Interviewer: The target is a plasmid stabilization system protein from Methanolacinia.

Target sequence: MNNIFSLVYGTDFKLKLKKICRNDKRFCNQIENKIVLIQENPKSGKAMKSVLKGTRRIHAGHYAIFYGIDYETRKIILMNIGHYDRLYTKK

Starting minibinder: SLEELIKKVKDAAKGASPDKQKKANKSIREIEKVFKKDSSSKNAKKLSFQLKNIAIKFLPYED

Co-folded model of the target and the binder:
């Protein structure tokens, strides 16, 4: 019996990952490596606030992975991938 | 509760562009329909992550 959380791929996360992996293998690998890190240490991402309370964010190169943790079922919910330099994070 | 989160996301949507507000509100209405059919705590938890994803996609948010 291992302690690793299982993965749930949200629809938006899955679509964006497929696009990134088609277009840029290096960032694809970086995202996949961070998914493994999240499974091994679910609290490694930054805890979000306000409306996003209960979700976490972690960098993978120029991308950010947004995910939630369901401790009851021991699942990581991979919700979305965004660009780190998105307009609403810049002035 | 899910109802409180819906209100928070709707309120946040008021700060978004008209197009993003329209898309967010459409997605929120679909979540409300699903919740009405199945209001169990397990489904509410699943829907809460979907609501938060609406905020990620369409709405301004804070770290």
């Amino acid at each position: 019996m291992n302690n690793i959380f299982s993965l749930v791929y949200g629809t938006d996360f899955k679509l964006k990952l497929k696009k990134i992996c088609r277009n840029d293998k290096r960032f694809c690998n970086q995202i996949e490596n961070k998914i493994v890190l999240i499974q091994e240490n679910p609290k490694s991402g930054k805890a979000m606030k306000s409306v996003l309370k209960g979700t976490r964010r972690i960098h993978a190169g120029h991308y950010a992975i947004f995910y939630g943790i369901d401790y009851e079922t021991r699942k990581i919910i991979l919700m979305n991938i965004g660009h780190y330099d998105r307009l609403y994070t810049k002035k | 509760s899910l109802e409180e989160l819906i209100k928070k996301v709707k309120d946040a949507a008021k700060g978004a562009s008209p197009d993003k507000q329209k898309k967010a509100n459409k997605s929120i209405r679909e979540i409300e329909k699903v919740f009405k059919k199945d209001s169990s705590s397990k489904n509410a938890k699943k829907l809460s992550f979907q609501l938060k994803n609406i905020a990620i996609k369409f709405l301004p948010y804070e770290d």

Designer: All structures and outcomes here are computed predictions, untested by experiment.

Interviewer: Does the binder mutation K8E give the target a stronger partner than the starting design?

Designer: No, an equivalent one is predicted. Lysine and glutamate at this helix 1 position both just graze target V51, so the charge seems to matter little. The starting design remains the template, the best design so far, on which each round builds.

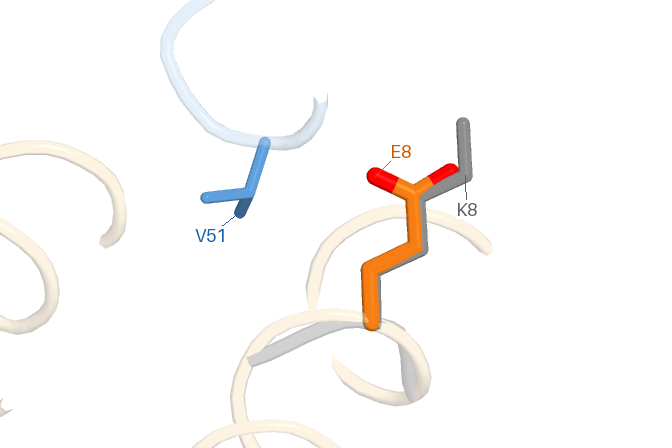
K8E near target V51, with the old side chain gray, the new one orange and target residues blue. Throughout, dashed lines are the polar contacts of just the one model drawn; some don't hold up in repeat predictions, and the text doesn't count them.

Interviewer: Any binding penalty from K20L, in helix 2?

Designer: Yes, a predicted penalty, so K20 stays. Neither side chain keeps a steady contact with the target, so the contacts don't explain the loss.

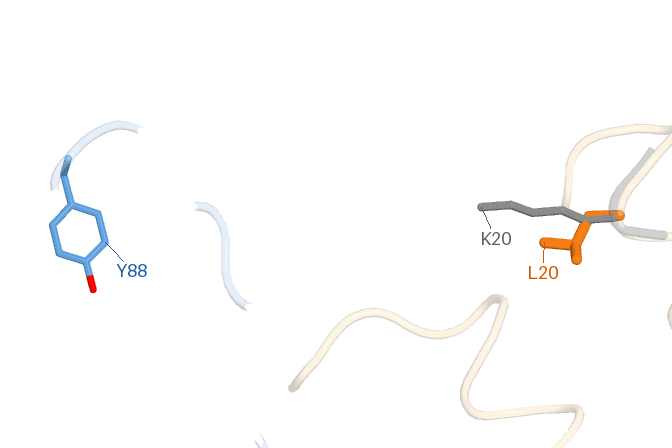
K20L, shown with target Y88.

Interviewer: Is binding gained or reduced with F49M, in helix 3?

Designer: Predicted binding is reduced. Phenylalanine rests against target G68, I77 and M79, while methionine keeps only M79. Both are hydrophobic, but a broad, flat ring probably covers these strands better than a narrow, flexible chain. F49 stays.

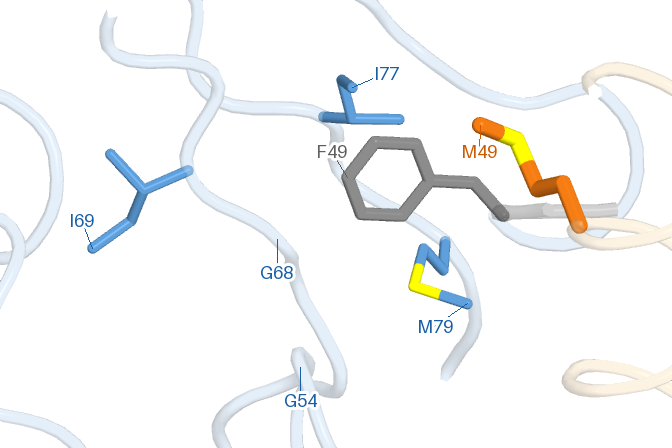
F49M with target G54, G68, I69, I77 and M79.

Interviewer: Could K57E, also in helix 3, weaken the interaction?

Designer: Yes, it is expected to. Lysine lies against target D12 and forms a salt bridge with it. Glutamate instead pairs with target K16 and hydrogen-bonds to N80. Those links apparently don't compensate, perhaps because a negative charge now sits near the acidic D12. The template keeps K57.

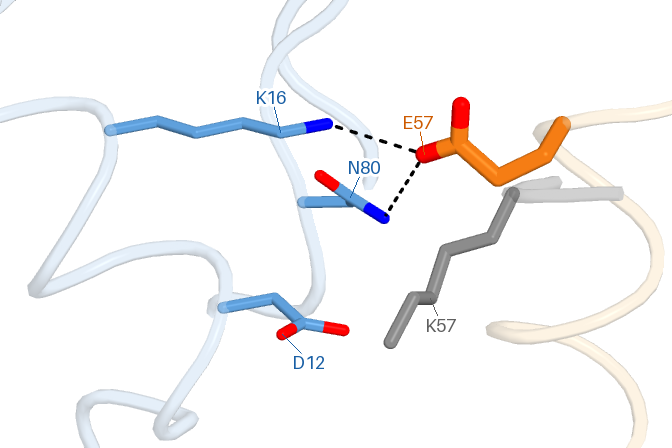
K57E with target D12, K16 and N80.

Interviewer: Is the binder improved by F49L, I56V and D63L together?

Designer: It appears not; modelled binding worsens greatly, and none is kept. Binder L49 holds target I77 but loses G68 and M79. In helix 3, V56 still meets target L52, F66 and N80, as isoleucine does. At the binder's tail, L63 gives up a salt bridge with target R57 and only brushes L52. Lost packing and lost charge pairing may both contribute, but their effects can't be separated.

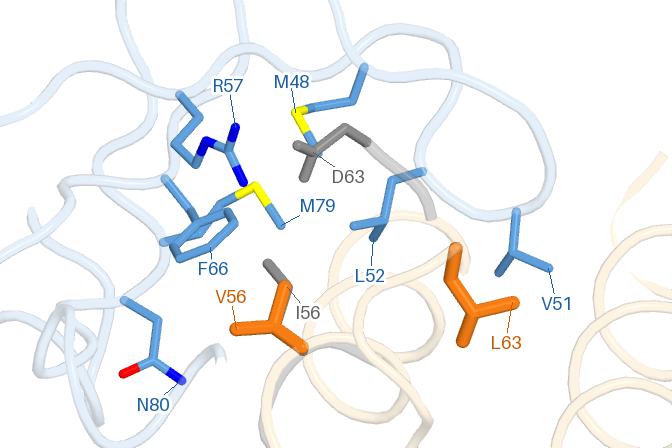
I56V and D63L with target residues including L52, R57, F66 and N80.

Interviewer: How would L5I, K20Y and I56V change the binder's engagement with the target?

Designer: They sharply weaken predicted engagement, so the template stands. Beforehand, binder L5 in helix 1 grazes target V51, binder K20 has no lasting contact, and binder I56 sits against target L52, F66 and N80. The variant can't be placed reliably on the target, so I can't describe new contacts or blame any one mutation.

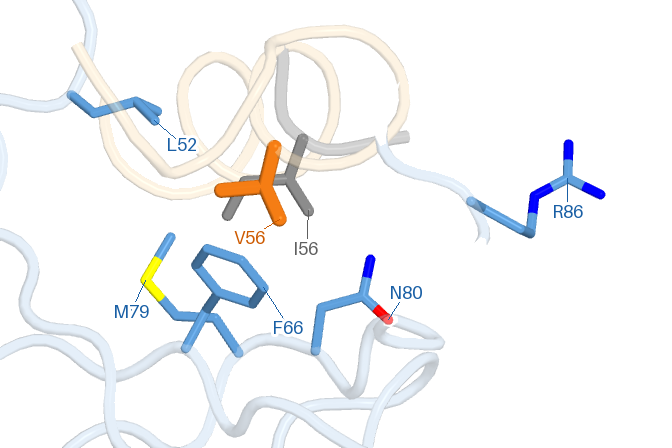
I56V with target L52, F66, M79, N80 and R86.

Interviewer: Do F49K, Y61L and D63Q give the target a stronger partner than the template?

Designer: No, a far weaker one is predicted, and the set is dropped. It removes the ring covering target G68, I77 and M79, the helix 3 tyrosine against target L52, F66 and Y88, and the charge paired with target R57. A lysine on a nonpolar patch is plausibly costly, but the variant's placement is uncertain and this round isolates no cause.

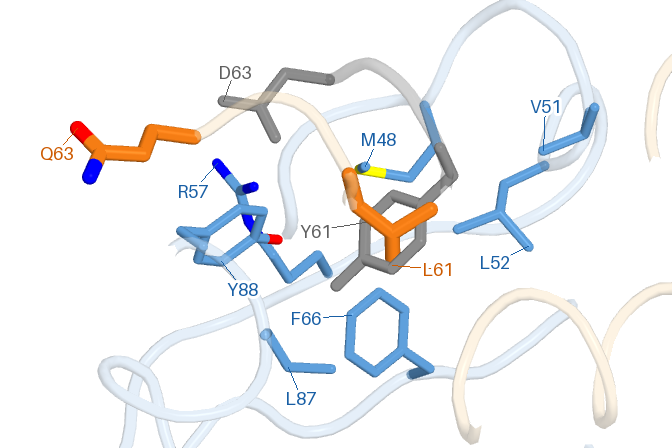
Y61L and D63Q with target residues including L52, R57, F66 and Y88.

Interviewer: Any binding penalty from Y61L alone?

Designer: None; it's a predicted bonus, and this becomes the template. Tyrosine contacts target L52, F66 and Y88, whereas leucine only skims L52, so the contacts don't account for the gain. The result does suggest that the previous loss involves F49K, D63Q or the combination. A helpful mutation can hide in a losing set.

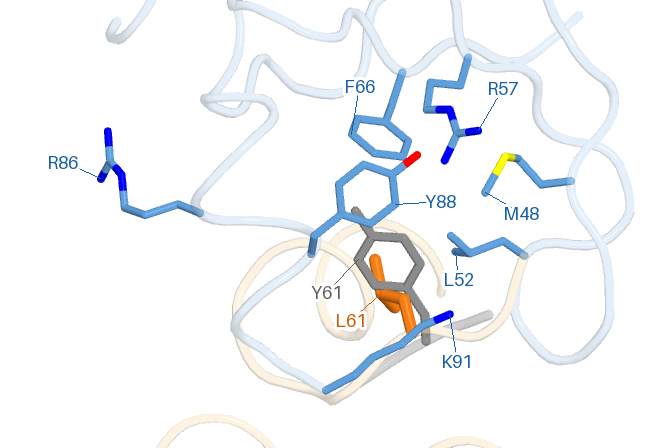
Y61L with target residues including L52, F66 and Y88.

Interviewer: Is binding gained or reduced with P60I, next door in helix 3?

Designer: Gained, by prediction, and it joins the template. Proline hardly reaches target K90, while isoleucine settles against target L52 and Y88. The binder shifts, bringing its L61 onto target N80 and G82 and breaking the salt bridge from its D63 to target R57. The added packing probably outweighs that loss. Replacing proline also restores a backbone NH, which may suit the helix.

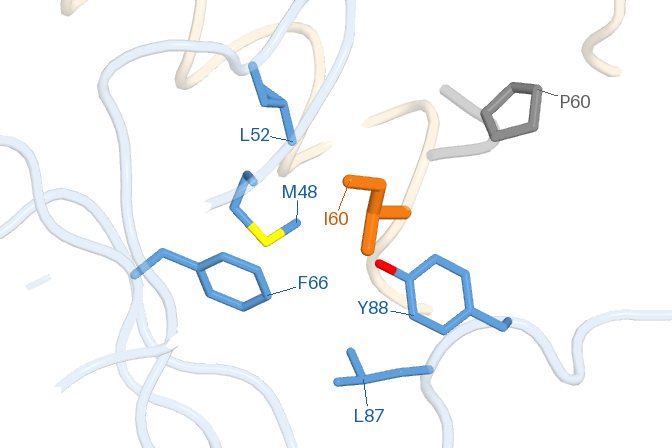
P60I with target M48, L52, F66, L87 and Y88, the old binder laid onto the new pose.

Interviewer: Could K52R, I56Y and D63N weaken the interaction?

Designer: Yes, they are predicted to weaken it severely, and none carries forward. Binder K52, in helix 3, lies along target L52 and T55 and hydrogen-bonds to the backbone of target K53; arginine merely brushes target D12 and N80. Binder Y56 leaves target L52, F66 and N80 for T11 and D12, hydrogen-bonding to the latter. Position 63 has no stable contact either way.

The binder moves, and its V9, K45 and I60 come off target V51, D70 and L52, respectively. The bulkier side chains may not fit the earlier arrangement, though their shares are unclear.

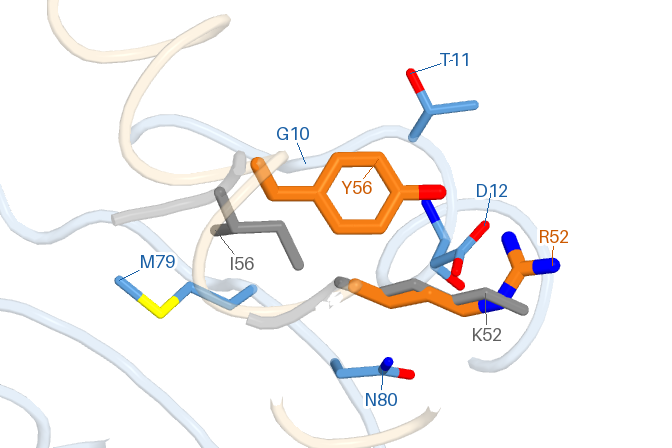
I56Y and K52R with target G10, T11, D12, M79 and N80, the old binder laid onto the new pose.

Interviewer: Is the binder improved by N53Y, in helix 3?

Designer: It appears not; computed binding worsens, so N53 stays. Asparagine hydrogen-bonds to target D12 and N80, while tyrosine leans on M79. Binder F49 and I56 also gain contact with target M79, and binder L5 with target V51. However, binder K45 loses its packing and salt bridge with target D70, and F49 slips off target G68. Extra nonpolar contact seems a poor trade for these polar links.

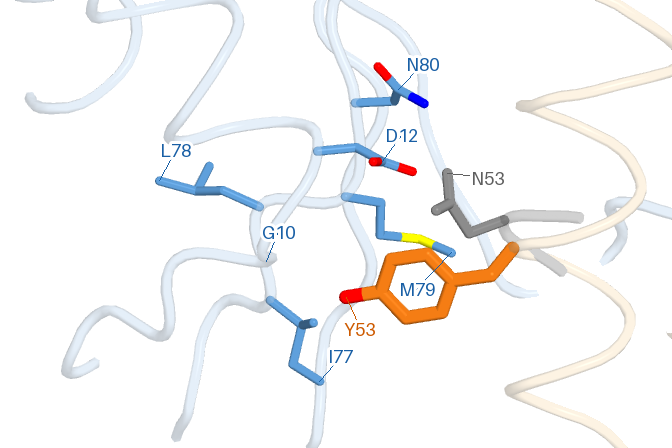
N53Y with target residues including D12, M79 and N80.

Interviewer: How would K8E change engagement on the current template?

Designer: It leaves predicted engagement about unchanged and isn't adopted in this round. Either side chain only skims target V51. A backbone hydrogen bond appears between binder I60 and target Y88, without evident benefit.

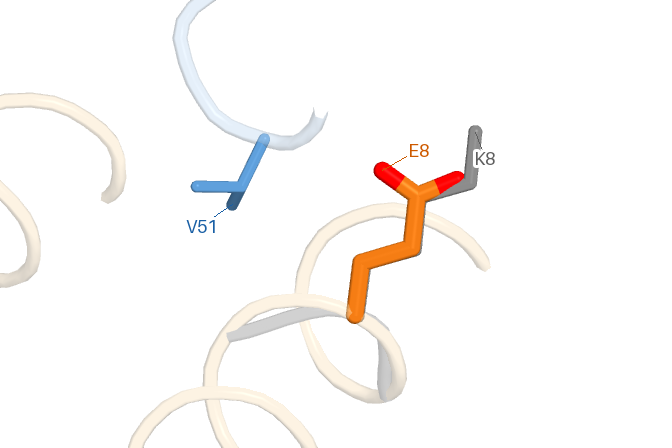
K8E beside target V51.

Interviewer: Does K52L give the target a stronger partner?

Designer: No, a comparable one is predicted, so the lysine stays. Leucine keeps the packing against target L52 and T55 but loses the hydrogen bond to the K53 backbone. Meanwhile, binder A12 gains target V51, and binder F49 gains target D70 and M79. Either lysine's hydrocarbon stem does much of its work, or the new contacts offset the missing bond.

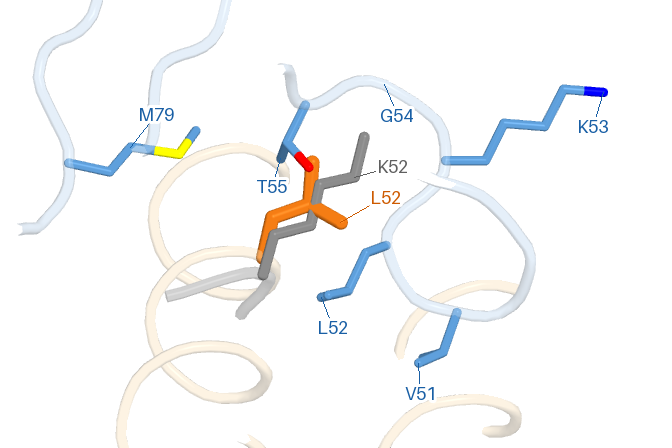
Binder K52L with target residues including L52, K53 and T55.

Interviewer: Any binding penalty from K8S?

Designer: None is predicted, and no bonus either, so the template holds. Serine makes the same glancing contact with target V51. Positive, negative and small polar side chains all fare alike, as one might expect at the interface's edge.

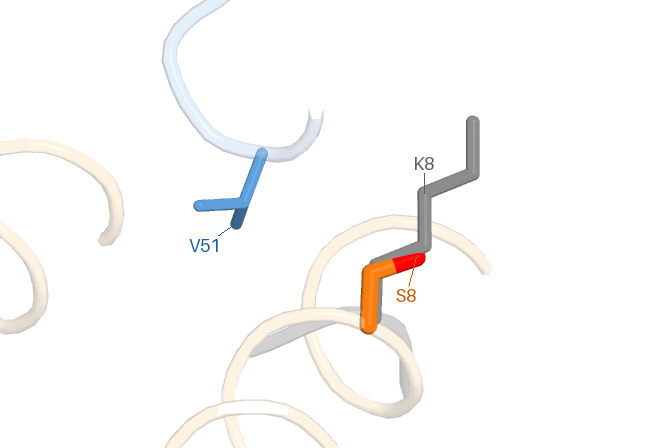
K8S beside target V51.

Interviewer: Is binding gained or reduced with I56F?

Designer: Greatly reduced in the prediction, so I56 stays. Phenylalanine still meets target L52, F66 and N80, but binder V9, K52 and L61 lose their packing on target V51, L52 and F66, respectively. The larger ring may prop the surfaces apart. A residue can keep its own partners while costing its neighbours theirs.

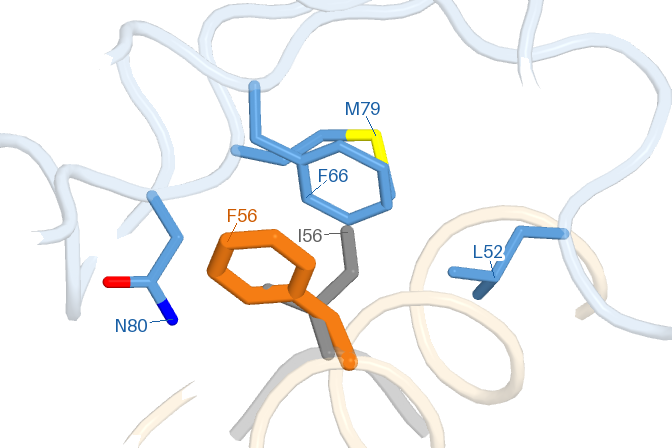
I56F with target L52, F66, M79 and N80.

Interviewer: Could K8E, I31V and E62G together weaken the interaction?

Designer: Unlikely; they are predicted to strengthen it, and all enter the template. Position 8 still grazes target V51, and position 31, in helix 2, has no regular target contact before or after. In the tail, glycine gives up the glutamate's contact with target R86, while binder D63 gains a salt bridge with target K16. A more flexible tail might allow that pairing. K8E alone looks neutral, but I31V and E62G never appear separately, so the credit belongs to the set.

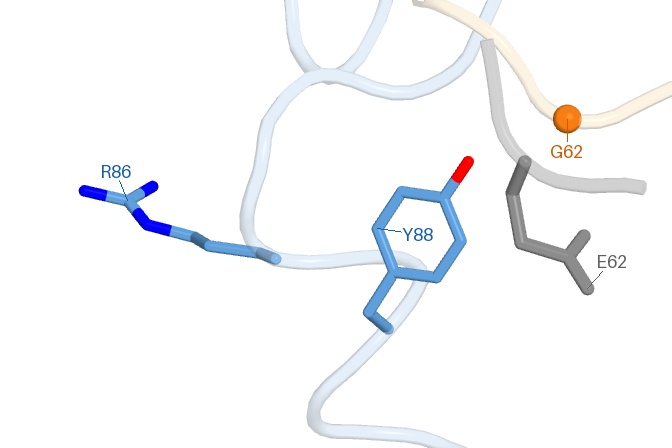
E62G with target R86 and Y88.

Interviewer: Is the binder improved by L61Q?

Designer: It appears not; predicted binding falls steeply, and L61 stays. Leucine now rests on target F66, N80 and G82, while glutamine scarcely reaches Y88. Binder A55, I56 and I60 gain target V51, M79 and N80, respectively, but binder V9 and K57 lose their packing on target V51 and D12. A polar amide probably suits the surface around F66 less than leucine does.

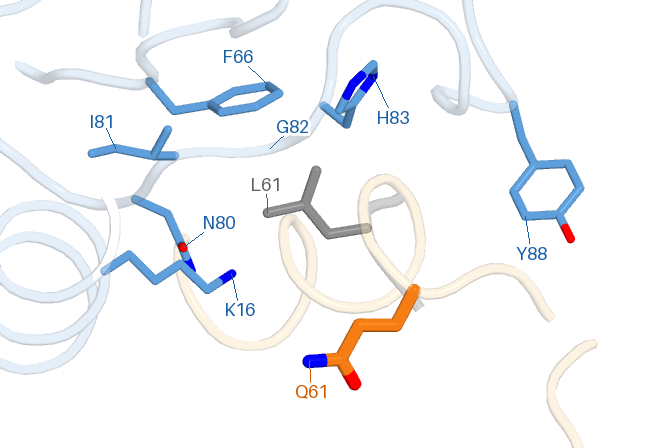
L61Q with target residues including F66, N80, G82 and Y88.

Interviewer: How would L61K change engagement?

Designer: It weakens modelled engagement, so the template is unchanged. Lysine trades the packing on target F66, N80 and G82 for a backbone-to-backbone hydrogen bond with H83. Binder E8 and A55 gain target V51, and binder I56 gains target M79, but K57 again loses its packing on target D12. This too suggests that contacts elsewhere don't replace the leucine's fit.

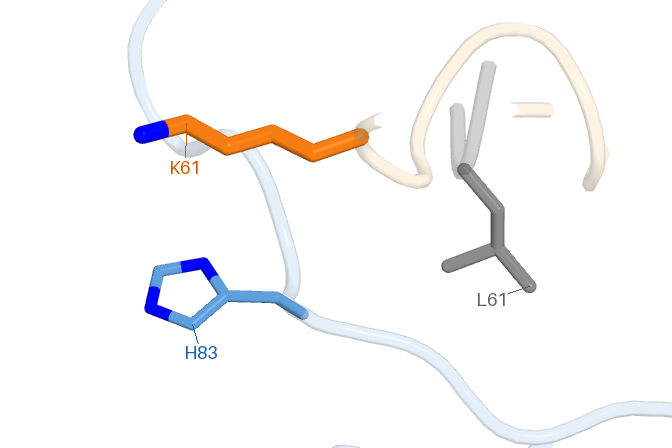
L61K with target H83, the old binder laid onto the new pose.

Interviewer: Which design is best overall?

Designer: The one carrying K8E, I31V, P60I, Y61L and E62G. Its predicted binding is far better than the starting design's, and its interface is modelled with confidence.

Final sequence: SLEELIKEVKDAAKGASPDKQKKANKSIREVEKVFKKDSSSKNAKKLSFQLKNIAIKFLILGD

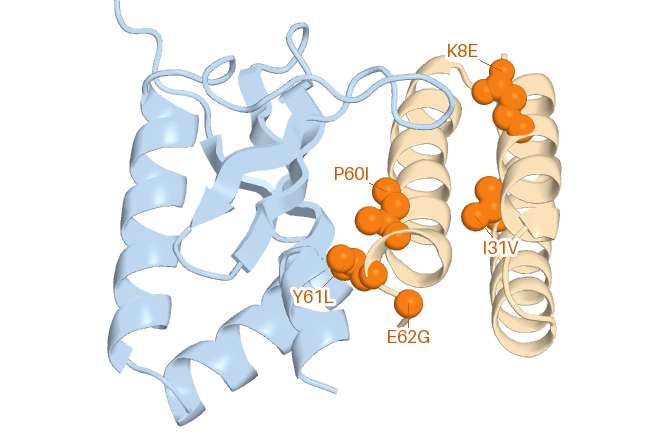
The final complex, with the target pale blue, the binder pale orange and side chains that differ from the start as orange spheres.

Interviewer: What does this target want from a binder?

Designer: The predictions favor an interface carried by helix 3, with nonpolar side chains of the appropriate shape. That means an aromatic ring at 49 over target G68, I77 and M79, isoleucine at 56 against target L52, F66 and N80, and aliphatic residues at 60 and 61 around target F66.

They also favor keeping the polar partners: binder N53 hydrogen-bonded to target D12 and N80, and a positive charge at 57 for D12. Binder K45 pairs with target D70 and E72, and binder D63 with target K16, though neither is changed in isolation. Position 52 accepts lysine or leucine, and position 8 tolerates varied polar residues.

The predictions argue against methionine at 49, tyrosine at 53, aromatic bulk at 56, a negative charge at 57, proline at 60, and tyrosine, glutamine or lysine at 61. They also disfavor leucine at 20, so a position without steady target contact isn't necessarily free to change.